The target is a PAS domain S-box protein from Pseudomonas viridiflava, and the stretch used here may be only one domain of it. PAS domains are widespread sensory modules in bacterial signaling proteins.

Target sequence: LQLSEEKFAKAFHASPDGLTISRVRDGVILEVNEGFSRITGYTEKQCLERSTLDLGIWADLSERQAVIEHIKRHGSVHEFRTRIRGSEGNIRLCELSAHPVLIDGEGCLLTISRDVT

The binder is a minibinder of 64 residues, which starts as follows.

Starting binder: MTLKEAFEEAYDVVEKLEEETGEKVYIYLLPFYLDENGNTVFTFIFKDKNGKELGELTATLPKQ

Backbone model:
């Protein structure tokens, strides 16, 4: 194991908040941390290479569209309240903050989710 | 710097703080923003198990 890869993973997974990195063009999830898994009930393996649409996490798809439009218009979204459906069908109220980042020339989105239920 | 490098720096802070305190340290990431040049700014907050803030680290990523 390279030390730098272990450091990144440890830092990313040390946060109690839910973190994800996804590809903007298709919404495919590239990274998740334990906080995200705790909020949603989905394991890392269940999330990777899938989109949040595929997982059915958005309780109300109009809220997903509103987040996307807000990001397009304003560049980011800050503490947007939305309902997230977990793996067992449970609904949690979350605050989302999301910001585009460029990773290896690919437009990605870093999302912070905080469970406020 | 890159997003990976920012998280690696945050982990270095965690290691230092855990060594100094003997307790597990948690990373909180504040909602990020764009600065006046379009760079993405992240702030990491380090807290102990009781929620006491132990430090902060701000990282800036080049605009995209």
């Amino acid at each position: 194991l390279q030390l730098s890869e272990e450091k990144f993973a440890k830092a990313f997974h040390a946060s109690p908040d839910g973190l994800t990195i996804s590809r903007v063009r298709d919404g495919v999830i590239l990274e998740v941390n334990e906080g995200f898994s705790r909020i949603t009930g989905y394991t890392e393996k269940q999330c990777l290479e899938r989109s949040t649409l595929d997982l059915g996490i958005w309780a109300d798809l109009s809220e997903r569209q509103a987040v996307i439009e807000h990001i397009k218009r304003h560049g980011s979204v800050h503490e947007f309240r939305t309902r997230i459906r977990g793996s067992e069908g449970n609904i949690r109220l979350c605050e989302l903050s999301a910001h585009p980042v460029l990773i290896d020339g690919e437009g990605c989105l870093l999302t912070i989710s905080r469970d406020v239920t | 710097m890159t997003l990976k490098e920012a998280f690696e720096e945050a982990y270095d802070v965690v290691e230092k703080l855990e060594e100094e305190t003997g307790e597990k340290v948690y990373i909180y990431l504040l909602p990020f923003y764009l600065d006046e040049n379009g760079n993405t700014v992240f702030t990491f907050i380090f807290k102990d198990k009781n929620g006491k803030e132990l430090g902060e680290l701000t990282a800036t990523l080049p605009k995209q």

The site on the target combines a helical stretch, running from S4 to A14, with the loop around S15 and P16 and a set of strands that includes H78, E79, S97 to I103, L110 and I112. It is a mixed surface: F8, A11, F12 and L19 offer apolar contact, K7 and K10 bring positive charge, and E79 brings negative charge.

In the starting model, binder helix 1 lies against the target helices. Binder F7 packs against target F8, A11, F12 and L19, while binder D12 forms a salt bridge with target K7. Binder strand 1 runs past A14, S15 and P16, and the loop after it places P31 and F32 near the target strands. Every structure described here is modelled, and every effect is a score that a structure prediction model gives the interface, with no experiment behind it.

The first mutant is F32W, a substitution in the binder loop after strand 1. It is predicted to bind about as well as the parent sequence, which stays as it is. F32 packs on target A98, H99, L110 and I112. W32 keeps A98, H99 and I112, gives up L110, and reaches S76 and S97. One large aromatic replaces another, which probably explains why so little changes.

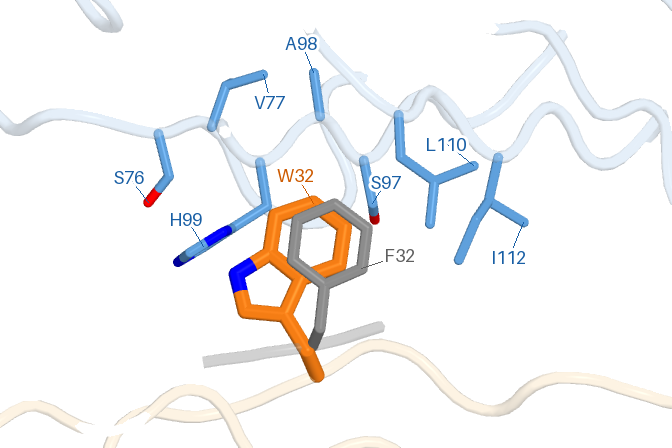
F32W in close-up, with the old side chain in gray, the new one in orange and target residues S76, V77, S97, A98, H99, L110 and I112 in blue. In every panel, a dashed line is a polar contact in that particular model; the text follows the consensus of the predictions, so the two can differ.

F7Y alters binder helix 1, on the face turned toward the target helices. This mutant scores below the parent sequence and is not kept. F7 sits among target F8, A11, F12 and L19, all of them apolar. The model does not place the tyrosine version with confidence, so its contacts cannot be read. The likely problem is the added hydroxyl, a polar group in apolar surroundings.

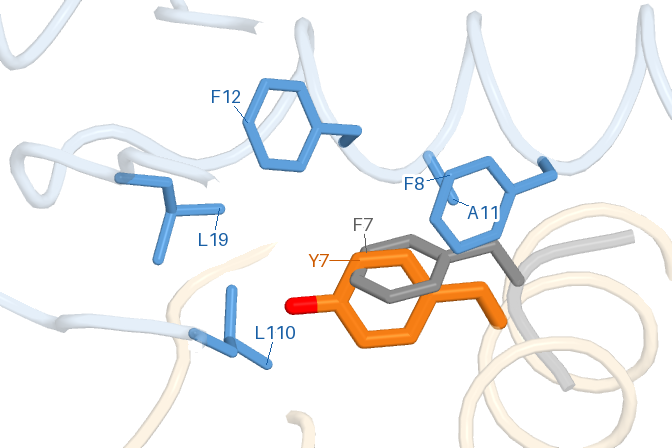
F7Y in close-up, with target residues F8, A11, F12, L19 and L110.

Q64M changes the binder's last residue. The mutant scores level with the parent sequence, which is retained. The Q64 side chain hydrogen-bonds to the backbone of target P100 and packs on P100, V101 and L102. M64 cannot make that bond, but it still packs on P100 and V101. Apolar contact may make up for the lost polar one.

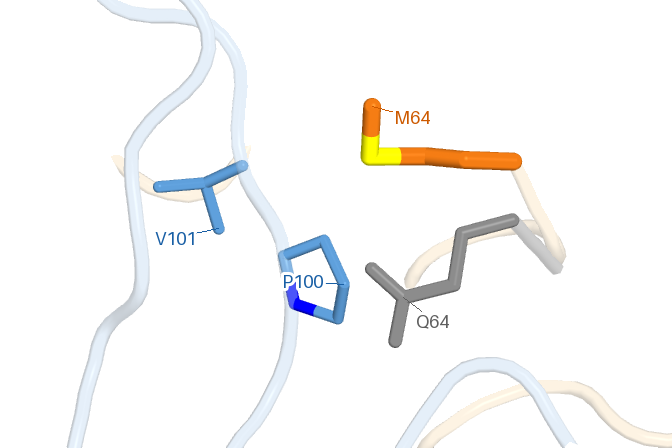
Q64M in close-up, the old binder laid onto the new pose, with target residues P100 and V101.

L34Y falls in binder strand 2. It is predicted to bind better than the parent sequence and is carried forward. L34 has no steady contact with the target, whereas Y34 hydrogen-bonds to target S76. Elsewhere, binder L3 gains contact with H99, while F32 loses I112 and K4 loses S4. A plausible reason is that tyrosine is larger than leucine and has a hydroxyl, so it can use a polar partner that leucine cannot.

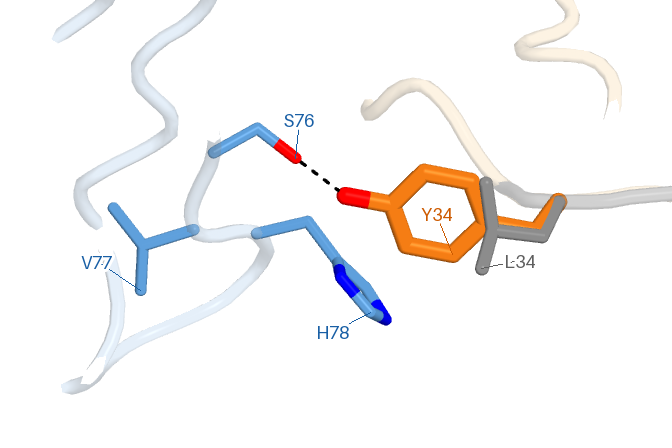
L34Y in close-up, the old binder laid onto the new pose, with target residues S76, V77 and H78.

F32T returns to the loop, now with Y34 in the parent sequence. This mutant is predicted to bind worse and is dropped. F32 here packs on target S76, H78, S97, A98 and H99. T32 packs on H99 alone, although it also hydrogen-bonds to H99 and its backbone bonds to H78. Two hydrogen bonds do not rescue the score. The polar character of threonine, in place of a wholly apolar side chain, may be part of the cost.

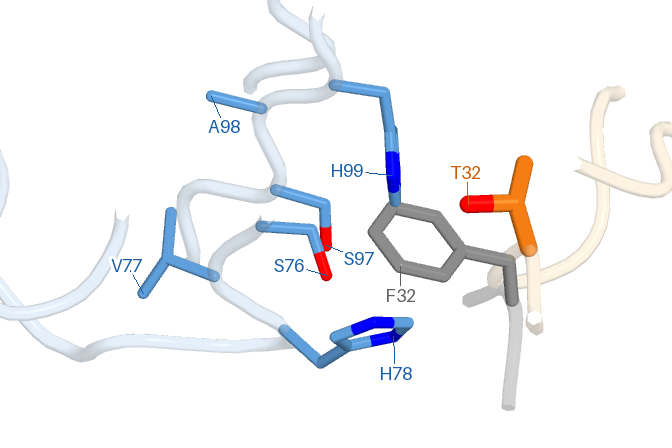
F32T in close-up, with target residues S76, V77, H78, S97, A98 and H99.

L3A trims a side chain near the start of binder helix 1. The mutant scores far below the parent sequence, which stands. L3 packs on target H99 and L110. With alanine there, the model finds no placement it trusts, so no new contacts can be described. Alanine is apolar too, which suggests that what is missing is leucine's size.

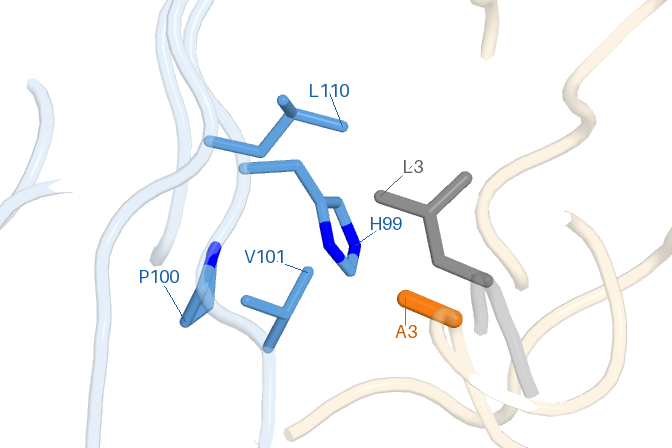
L3A in close-up, with target residues H99, P100, V101 and L110.

Y11W sits one turn along helix 1 from binder F7. It scores above the parent sequence and becomes part of it. Y11 packs on target K10 and A11; W11 holds both and adds K7. Binder K4 also regains its contact with S4. The wider aromatic surface of tryptophan is the probable source of the gain, since it can cover both the lysines and the alanine.

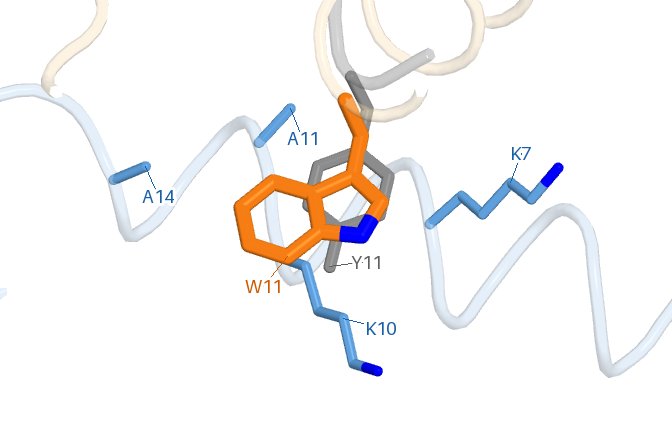
Y11W in close-up, with target residues K7, K10, A11 and A14.

E8Q removes a negative charge from helix 1 while keeping the side chain nearly the same size. Predicted binding is essentially unchanged, and the parent sequence keeps E8. The glutamate packs on target S4, K7 and F8. The glutamine does the same, and its side chain also hydrogen-bonds to the backbone of S4, while binder K4 loses S4. The similar size and the preserved packing probably account for the level score.

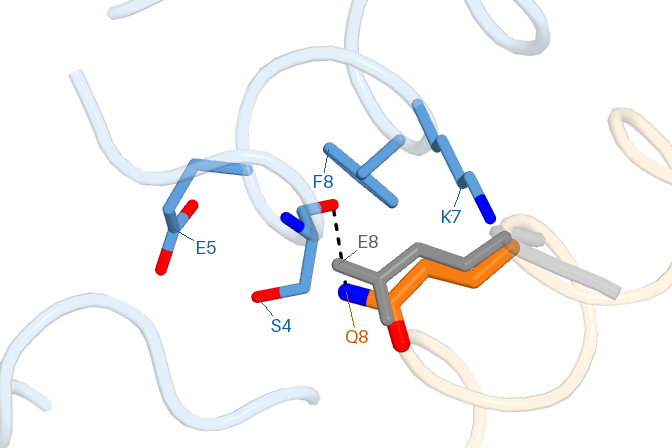
E8Q in close-up, with target residues S4, E5, K7 and F8.

Y26F takes a hydroxyl off binder strand 1. The mutant is on a par with the parent sequence and is not adopted. Both Y26 and F26 pack on target P16, and binder P31 picks up a contact with R114. The aromatic ring seems to be what matters at this position, with the hydroxyl adding little.

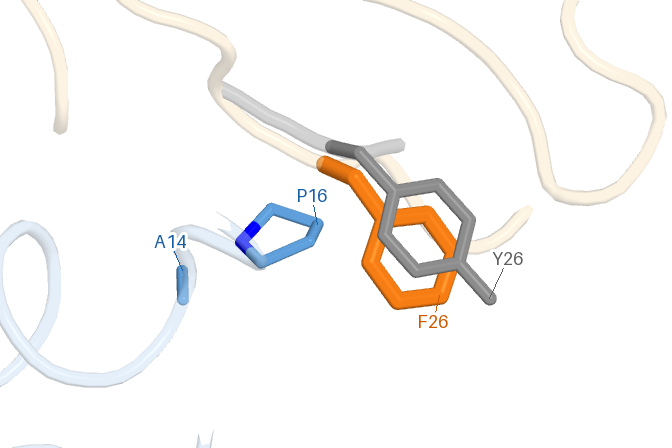
Y26F in close-up, with target residues A14 and P16.

D12W swaps a small acidic residue of helix 1 for a large aromatic one. It is predicted to bind worse, so D12 remains. The aspartate forms a salt bridge with target K7, and W12 makes no steady contact with the target at all. Binder K4 also loses S4. Losing a negative charge opposite a lysine is the simplest explanation.

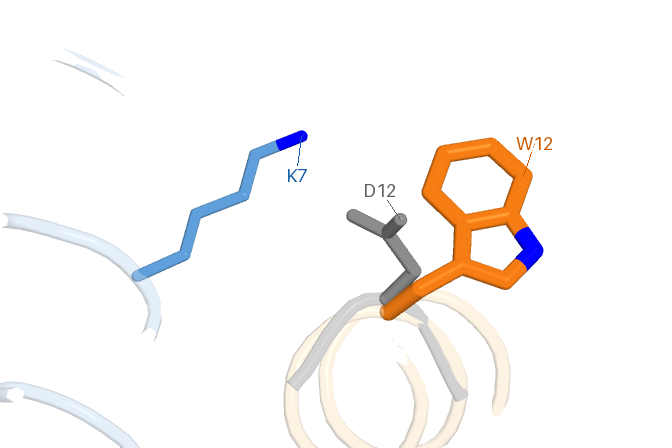
D12W in close-up, with target residue K7.

E8W puts a tryptophan where glutamine has already been tried. This mutant scores below the parent sequence and goes no further. W8 still packs on target S4, K7 and F8, and its side chain hydrogen-bonds to the backbone of S4, while binder K4 loses both S4 and E5. The contacts at position 8 therefore do not explain the drop. Nor does the lost charge by itself, because E8Q loses it as well and holds level. The bulk of tryptophan is a possible cause.

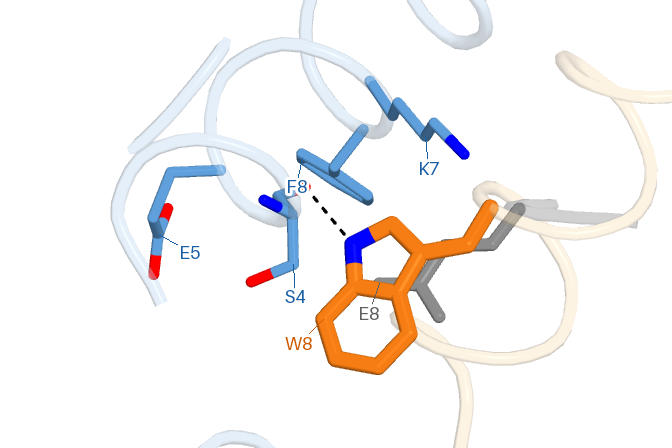
E8W in close-up, with target residues S4, E5, K7 and F8.

I27V shortens a side chain in binder strand 1 by a single carbon. The mutant does worse than the parent sequence in the prediction, and I27 stays. Isoleucine packs on target A11 and A14, and the backbone at this position hydrogen-bonds to the backbone of A14 and to S15. With V27, only the bond to S15 remains. Valine is just as apolar, so the missing carbon, and the reach it gives, is the likely loss.

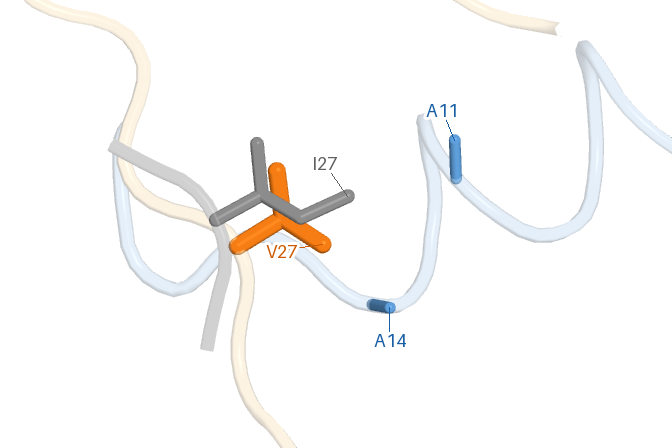
I27V in close-up, with target residues A11 and A14.

F7E places an acidic side chain at the helix 1 position where tyrosine was tested earlier. Its score is far below that of the parent sequence, which is unchanged. F7 now packs on target F8, A11, F12 and L110. The glutamate version has no reliably modelled pose, so its contacts are unknown. A charged group is a poor match for such apolar neighbors.

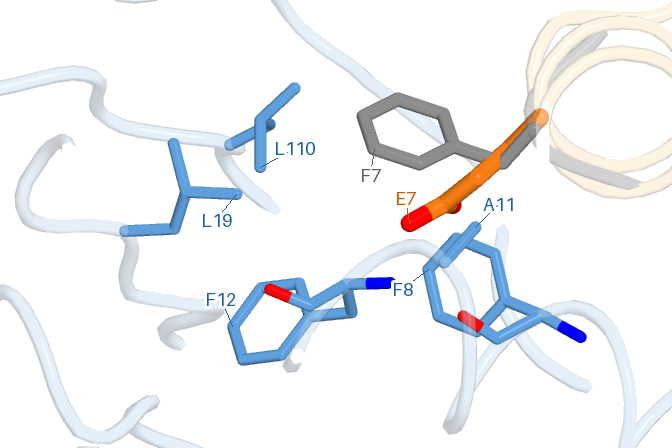
F7E in close-up, the variant laid onto the earlier design's pose, with target residues F8, A11, F12, L19 and L110.

F7N tries a polar but uncharged side chain at the same position. Again the predicted binding is far worse, and the parent sequence is kept. F7 gives up the same four target contacts, F8, A11, F12 and L110, and the model is not sure where the asparagine version sits. Since asparagine has no charge, polarity and smaller size are probably enough to do the damage.

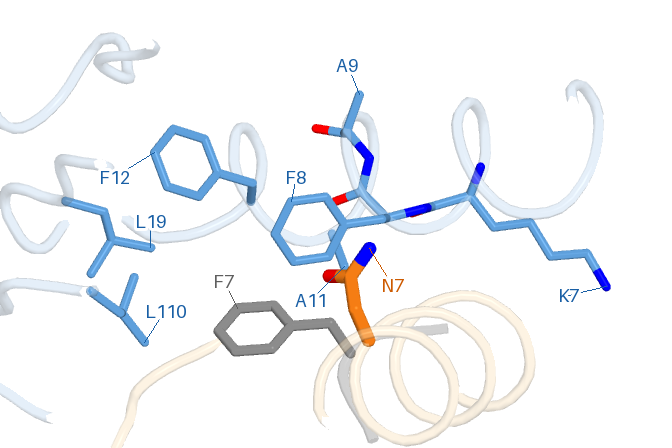
F7N in close-up, the variant laid onto the earlier design's pose, with target residues K7, F8, A9, A11, F12, L19 and L110.

I27S brings a small hydroxyl side chain to the strand 1 position where valine was tried. The mutant scores far below the parent sequence and is set aside. Isoleucine's packing on target A11 and A14 has no readable replacement, because the model gives no dependable pose. Serine is both smaller and more polar than isoleucine, which fits a larger drop than the one valine causes.

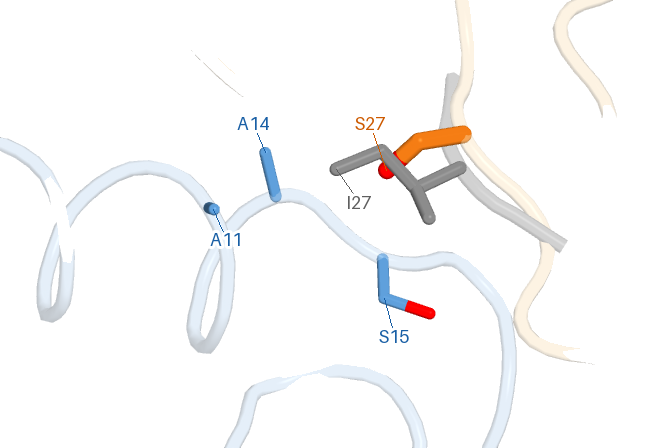
I27S in close-up, with target residues A11, A14 and S15.

F32P revisits the loop, where tryptophan and threonine have been tested. It is predicted to bind better, and P32 joins the parent sequence. F32 packs on target S76, S97, A98 and H99, and its backbone hydrogen-bonds to H78. P32 keeps that backbone bond but packs only on H99. Around it, binder P31 gains S97, E8 gains a hydrogen bond to S4, and Y34 trades its bond to S76 for packing on G75. Contact at position 32 shrinks, so it does not explain the gain. Proline's rigidity, which may steady the loop, is one possibility.

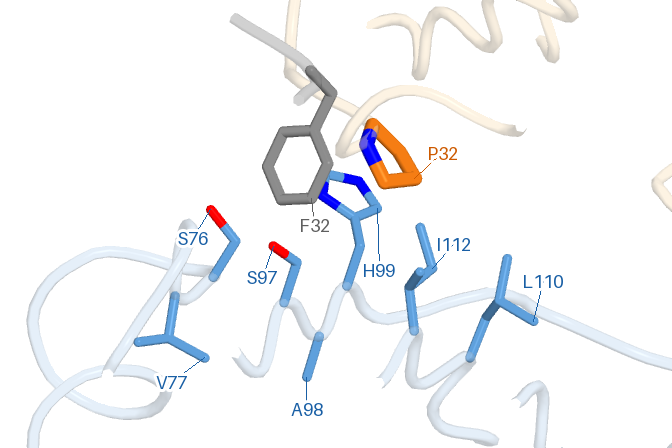
F32P in close-up, with target residues S76, V77, S97, A98, H99, L110 and I112.

P31E changes the neighboring loop residue, next to the new P32. This mutant is predicted to bind worse and is not kept. P31 packs on target H78, E79 and S97. E31 holds H78 and S97 and hydrogen-bonds to H78, but it brings its negative charge close to that of E79, and the backbone bond from binder P32 to H78 disappears. Repulsion between like charges is the likeliest reason.

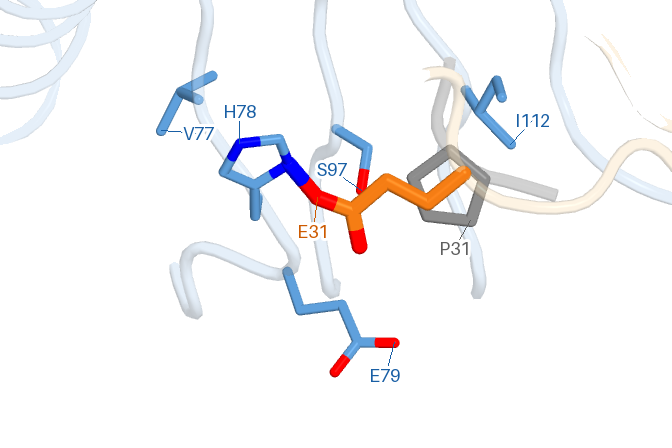
P31E in close-up, with target residues V77, H78, E79, S97 and I112.

F7L keeps the helix 1 position apolar but removes the aromatic ring. The mutant scores below the parent sequence, and phenylalanine stays. F7 packs on target F8, A11 and F12; L7 reaches only F8 and A11, and binder E8 loses its hydrogen bond to S4. Being apolar appears not to be sufficient here, and the flat aromatic ring seems to matter too.

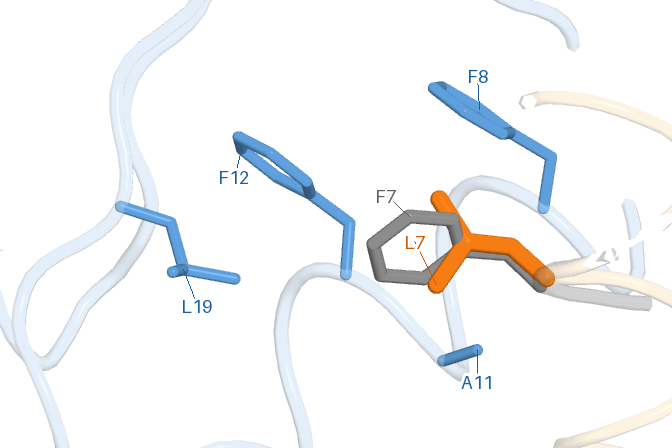
F7L in close-up, with target residues F8, A11, F12 and L19.

V25I adds one carbon in the loop just before binder strand 1. The score is about the same as that of the parent sequence, which does not change. Neither V25 nor I25 has a steady contact with the target, so a flat result is unsurprising.

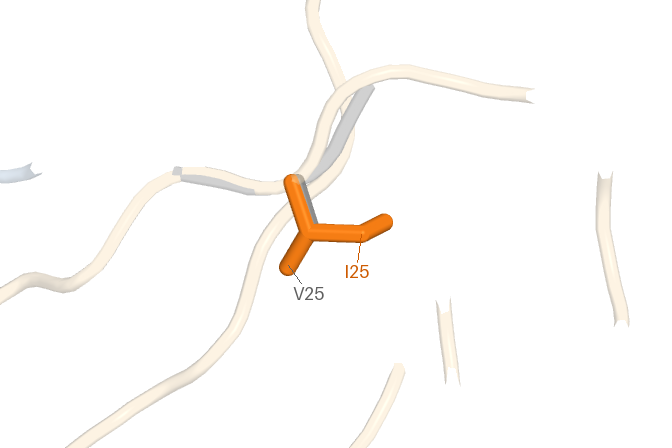
V25I in close-up, with no target residue close enough to be drawn.

The best design is therefore the starting sequence with Y11W, F32P and L34Y, and it is predicted to bind far better than the start.

Final binder: MTLKEAFEEAWDVVEKLEEETGEKVYIYLLPPYYDENGNTVFTFIFKDKNGKELGELTATLPKQ

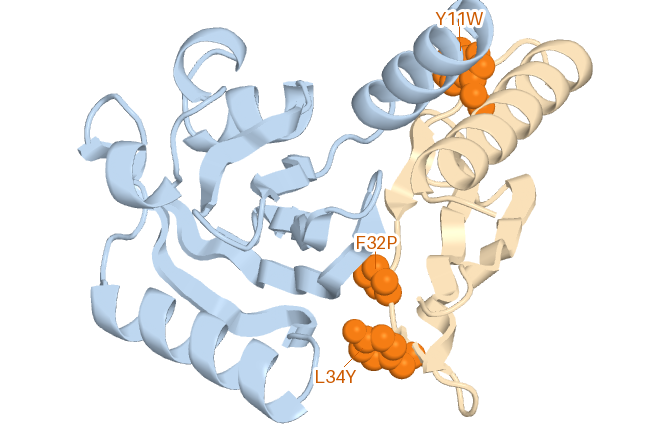
The whole final complex, with the target in pale blue, the binder in pale orange and the side chains that differ from the start shown as orange spheres.

What this target wants, as far as the predictions show, is first an apolar, aromatic anchor against its helices. Binder F7 fills that role against target F8, A11 and F12, and tyrosine, leucine, asparagine and glutamate all score lower there. I27 supports it against A11 and A14: even valine costs something, and serine costs far more. L3 also needs its size, at least compared with alanine, and in the final model it packs on V101 and I103.

The lysines on the target helix favor two different partners. W11 spreads over K7, K10 and A11 and scores above tyrosine, while D12 pairs its charge with K7 and should not be traded for a bulky aromatic. Position 8 tolerates glutamate or glutamine, but not tryptophan.

Near the target strands, the predictions favor proline at 31, where a glutamate comes too close to E79. They also favor proline at 32, though the contacts leave the reason open; tryptophan there merely matches phenylalanine, and threonine falls below it. Tyrosine at 34 is better than leucine, but its partner shifts from S76 to G75 and H99 as the design changes, so the benefit should not be pinned on one hydrogen bond.

Other positions leave more freedom. An aromatic ring at 26 is enough to cover P16, with or without the hydroxyl. Position 64 accepts glutamine or methionine, although that was tested only in the starting sequence, and position 25 makes no steady contact. Above all, the predictions warn against polar or shortened side chains at 7 and 27, and against negative charge beside E79.